# A minibinder against a uracil-DNA glycosylase-like protein

Target: MNTKLKKLENLNKLLKPPKELGGRFLPEGFRGQFDFIFIAEMPSMNEPKTLSKYKNFNFGVTARDRFFQEMLIKYGVAGSYVTDIVKQRDIPKKPAREEIKKWLPFLLKEVEIIQPKAIIVLGRRTYDASFKPFVEPFIPKNIKMDYVFHYSQQGAKTNTEVEQRFSEVIRKIRNSE

Starting binder: MARERPPRPGPAARRLLLELLEVARREGTERALEAFSVVFDAVRSGRLTPDQERRLRVILGDRADEVIARLR

The target is a uracil-DNA glycosylase-like domain-containing protein from the Patescibacteria group. The site runs along its lysine-rich helix around Pro105, with Leu14 and Tyr54 on one flank and Pro137 and Phe138 on the other. The 72-residue binder meets it with two helices and an N-terminal loop.

However plausible, all structures and binding effects here are predictions, not measurements. Each mutant is compared with the parent, the best design so far.

## Arg25→Tyr

Binder Arg25, in helix 1, only grazes target Leu14. With tyrosine, predicted binding drops sharply. No reliable pose emerges, and so light a contact hardly explains why.

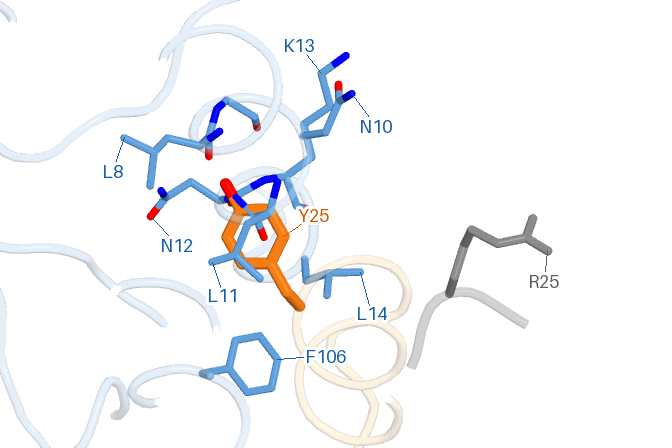
Arg25→Tyr overlaid on the parent's pose near target Leu11 and Leu14, with the old side chain gray, the new orange and target residues blue. Here and below, any dashes link polar atoms that lie close in one sampled model; a bond that most other predictions lack is treated as absent in the text.

## Arg8→Glu + Pro9→Lys + Leu21→Arg + Phe36→Tyr

Binder Arg8 salt-bridges target Glu136, Pro9 rests on target Pro137 and Phe138, and Leu21 and Phe36 flank target Pro105. The modelled interaction is greatly weakened, with no dependable placement. Glu8 could repel target Glu136, and Arg21 target Lys109, but neither is tested alone.

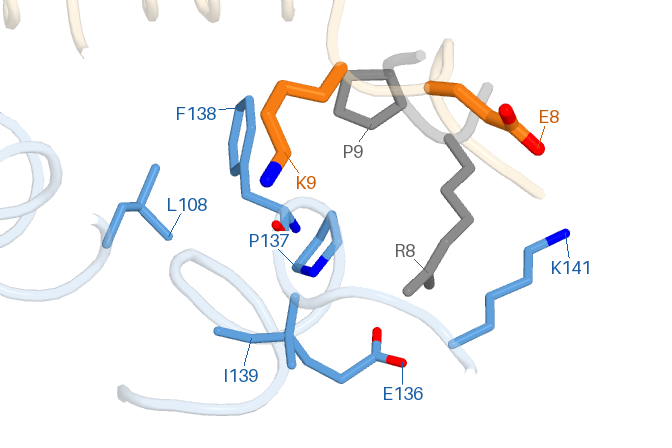
Arg8→Glu and Pro9→Lys overlaid on the parent's pose by target Glu136, Pro137 and Phe138.

## Arg8→Phe

Besides its salt bridge, this loop arginine hydrogen-bonds to the backbone of target Glu136 and Ile139. The prediction for phenylalanine is worse. The ring reaches target Pro137 and Phe138, but binder Arg44 loses both and Pro9 loses the former. It apparently sacrifices polar bonds for surface already covered.

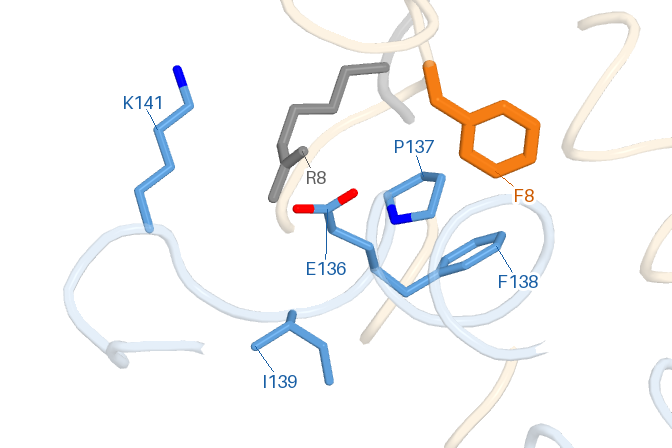
Arg8→Phe beside target Glu136, Pro137 and Phe138.

## Leu18→Lys + Arg25→Phe

In helix 1, binder Leu18 lies against target Leu108 and Lys109, while Arg25 skims target Leu14. Predicted binding falls steeply, and the pose is uncertain. Lys18 may clash electrostatically with target Lys109, though a ring at 25 has already fared badly alone.

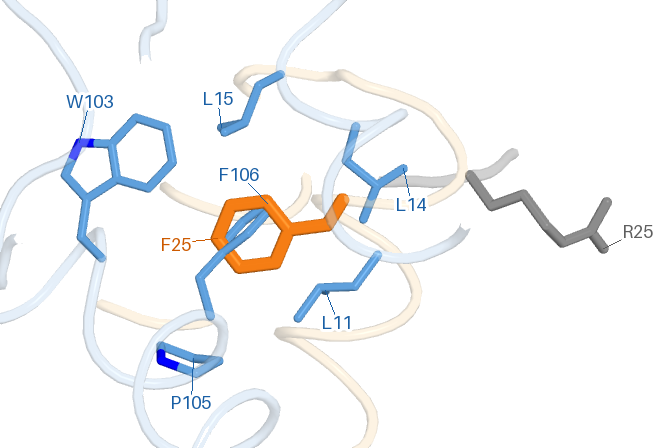
Arg25→Phe overlaid on the parent's pose near target Leu11, Leu14 and Leu15.

## Phe40→Tyr

Binder Phe40, in helix 2, nestles among target Lys101, Leu104, Phe134 and Phe138. In the tyrosine variant, the computed interaction is much weaker and no convincing pose remains. This largely nonpolar pocket probably lacks room or a partner for the hydroxyl.

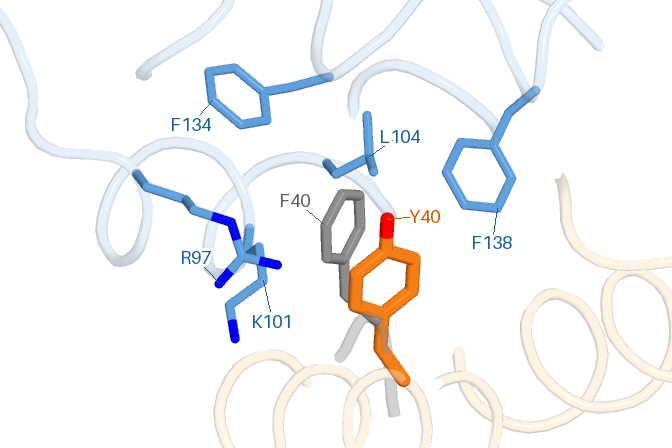
Phe40→Tyr among target Lys101, Leu104, Phe134 and Phe138.

## Arg14→Gln + Thr29→Ser + Glu30→Leu + Leu33→Tyr

Binder Arg14 touches target Pro140, Thr29 hydrogen-bonds to the target Leu14 backbone, Glu30 pairs with target Lys53, and Leu33 contacts target Lys102 and Trp103. The forecast is far worse, without a trustworthy pose. The lost salt bridge or bulkier Tyr33 might contribute, but the edits cannot be separated.

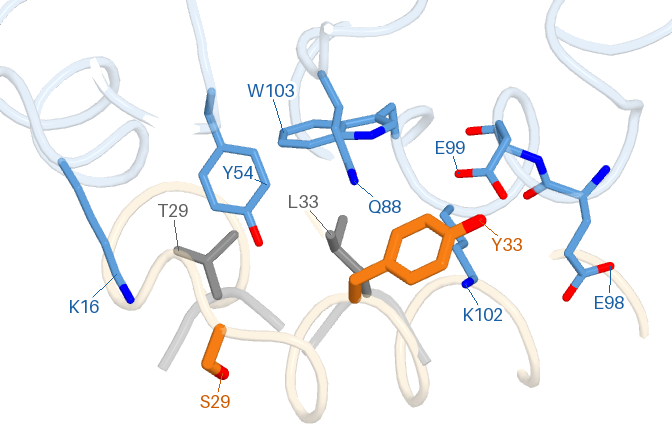
Leu33→Tyr and Thr29→Ser overlaid on the parent's pose near target Tyr54, Lys102 and Trp103.

## Phe36→Ile

Binder Phe36, in helix 2, covers target Lys102 and Pro105. With isoleucine, predicted binding drops. Those contacts survive, but binder Leu17, Phe40 and Val43 lose target Leu108, Phe134 and Phe138, respectively. Despite small gains elsewhere, the shorter side chain seems to unsettle the surrounding nonpolar packing.

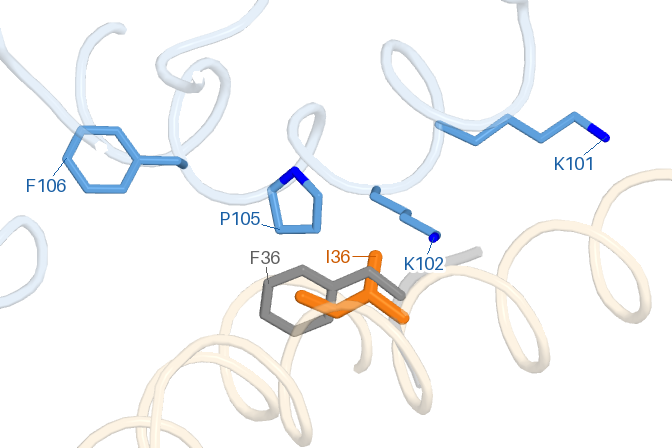
Phe36→Ile against target Lys102 and Pro105.

## Leu21→Asn + Asp41→Arg

Binder Leu21 sits on target Pro105 and Lys109, and Asp41 salt-bridges target Lys101. The modelled interaction weakens severely, leaving the placement unresolved. Either edit could be responsible: one makes a greasy contact polar, and the other sets positive charge against a lysine.

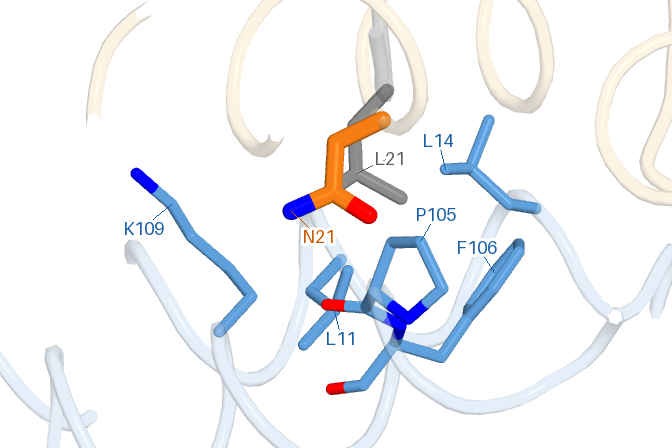
Leu21→Asn overlaid on the parent's pose near target Pro105 and Lys109.

## Leu18→Ile

Binder Leu18 leans on target Leu108 and Lys109. Its isomer is predicted to do better, and this mutant becomes the parent. Ile18 keeps both partners and adds target Glu112, while binder Arg14 gains a hydrogen bond to the target Phe138 backbone. Branching nearer the backbone may seat helix 1 more snugly.

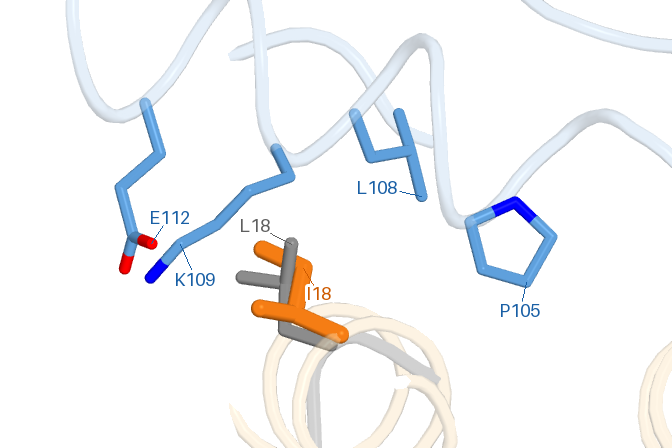
Leu18→Ile beside target Leu108, Lys109 and Glu112.

## Ile18→Phe

The new binder Ile18 spans target Leu108, Lys109 and Glu112. With phenylalanine, expected binding plunges and no credible pose is found. Being nonpolar is apparently not enough, and the ring is probably too bulky.

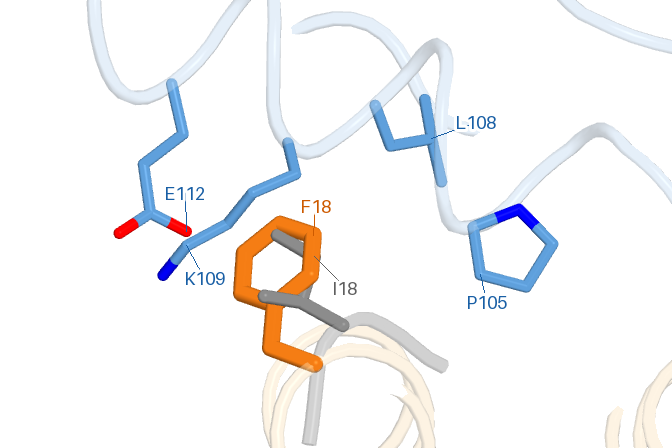
Ile18→Phe beside target Leu108, Lys109 and Glu112.

## Arg8→Phe + Pro9→Ile + Leu17→Trp + Phe40→Asp

Binder Arg8 pairs with target Glu136, while Pro9, Leu17 and Phe40 surround target Phe138. The computed interaction is far weaker, with no settled pose. Burying Asp40 and crowding by Trp17 are plausible causes, neither isolated here.

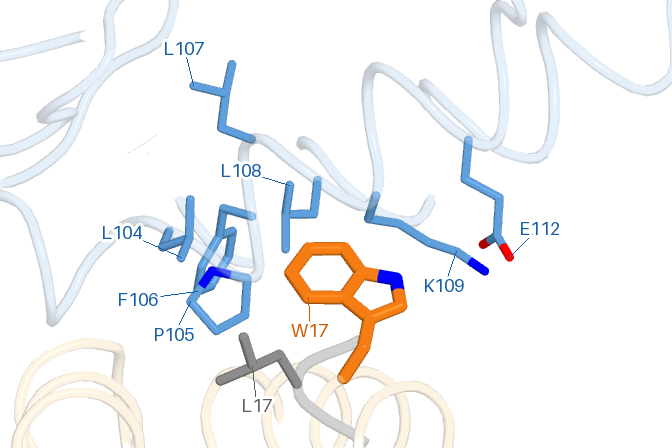
Leu17→Trp overlaid on the parent's pose near target Pro105 and Leu108.

## Arg14→Glu + Leu17→Met

In helix 1, binder Arg14 bonds to the target Phe138 backbone, and Leu17 contacts target Pro105, Leu108 and Phe138. The prediction is much worse, and the pose doubtful. Glutamate cannot donate that hydrogen bond, although the flexible methionine may also matter.

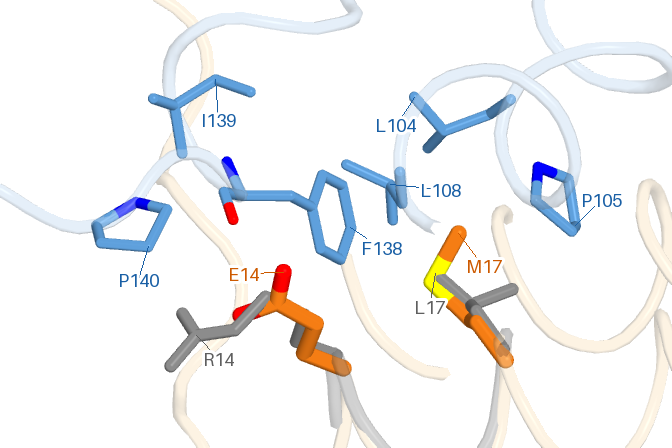
Arg14→Glu and Leu17→Met overlaid on the parent's pose near target Leu108, Phe138 and Pro140.

## Leu33→Gln

Binder Leu33, in helix 2, now touches target Tyr54, Lys102 and Trp103. With glutamine, predicted binding drops sharply and no reliable pose appears. This parent may depend on leucine's nonpolar cover of those aromatic residues.

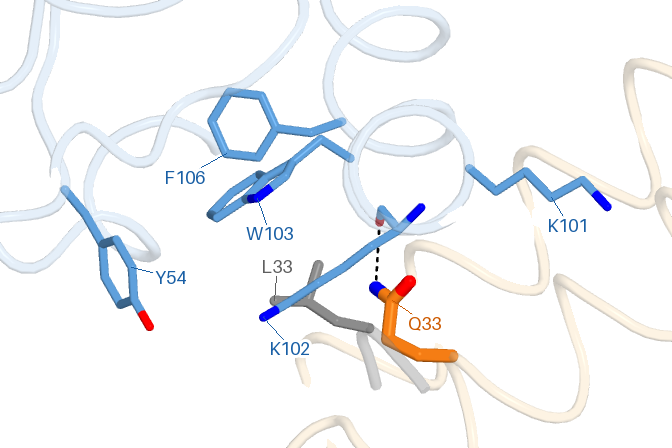
Leu33→Gln near target Tyr54, Lys102 and Trp103.

## Thr29→Ile + Leu33→Gln

The same edit at 33 comes with one a turn away, where binder Thr29 bonds to the target Leu14 backbone and touches target Tyr54 and Phe106. The modelled interaction is greatly strengthened, making this the parent. Ile29 packs against target Trp103, and Gln33 hydrogen-bonds to the target Lys102 backbone.

Only Ile29 distinguishes this from the previous mutant, so it perhaps supplies nonpolar contact that frees glutamine for a polar role. Ile29 without Gln33 is untested.

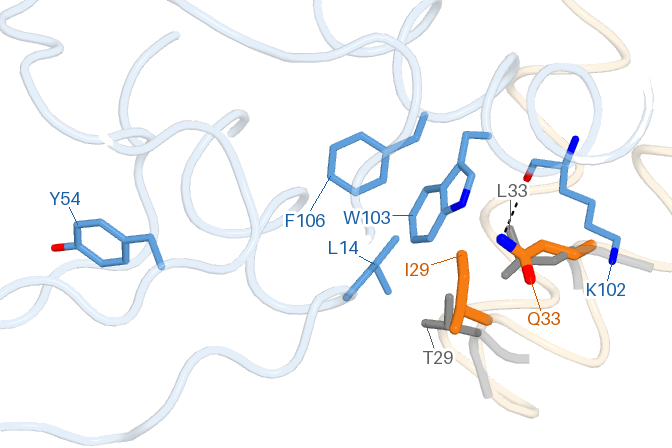
Thr29→Ile and Leu33→Gln near target Tyr54, Lys102 and Trp103.

## Pro6→Phe + Pro7→Val + Leu21→Ile + Ile59→Leu

Binder Leu21 contacts target Pro105, Phe106 and Lys109, whereas Pro6 and Pro7 in the loop and Ile59 in helix 3 make no lasting target contact. The forecast is better, and all these edits are kept. Ile21 trades target Phe106 for Leu11, and binder Ala13, Arg14 and Arg25 pick up target Phe138, Leu108 and Leu14, respectively. Ile21 is the only edited residue at the interface, but indirect effects from the others remain possible.

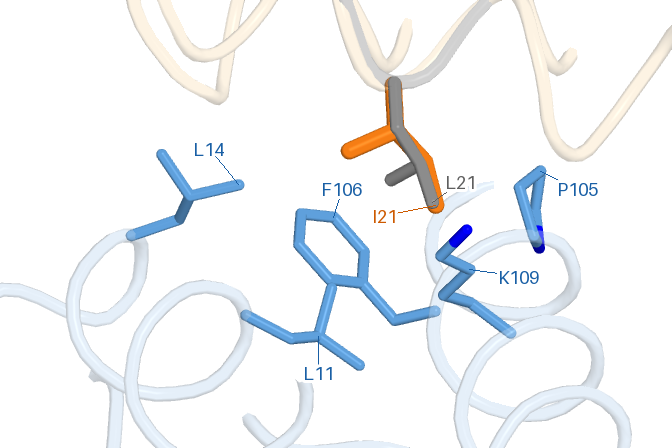
Leu21→Ile among target Leu11, Pro105 and Lys109.

## The final design

That last mutant is the overall best, predicted to bind far better than the start, with a confidently modelled interface. It carries Pro6→Phe + Pro7→Val + Leu18→Ile + Leu21→Ile + Thr29→Ile + Leu33→Gln + Ile59→Leu.

Final binder: MARERFVRPGPAARRLLIELIEVARREGIERAQEAFSVVFDAVRSGRLTPDQERRLRVLLGDRADEVIARLR

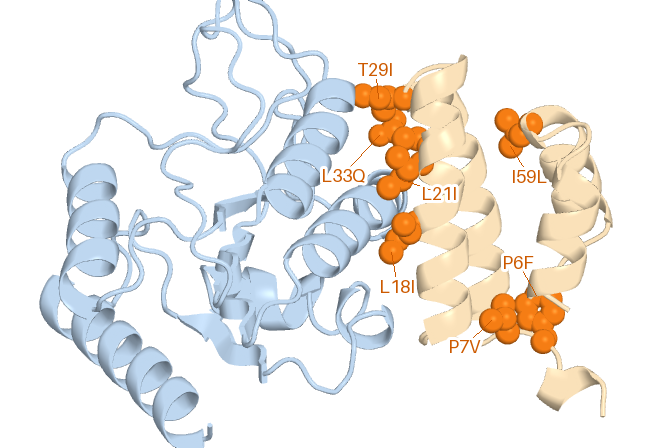
The final complex, target pale blue and binder pale orange, with side chains that differ from the start as orange spheres.

## What this target wants

The predictions favor a closely fitted nonpolar core. Binder Leu17, Ile18 and Ile21 supply aliphatic side chains along target Pro105, Leu108 and Lys109. Binder Phe36 covers target Pro105, and Phe40 fills the pocket by target Leu104, Phe134 and Phe138.

Around that core, they favor binder Ile29, finally resting on target Leu15 and Tyr54, paired with Gln33 bonding to the target Lys102 backbone. The final model also keeps binder Arg14 donating to the target Phe138 backbone and Asp41 pairing with target Arg97 and Lys101.

They disfavor rings at binder positions 8, 18 and 25, a hydroxyl on Phe40, isoleucine at 36, and Gln33 alongside Thr29. Positive charge facing the target's lysines also looks unfavorable, though that evidence comes only from combined edits.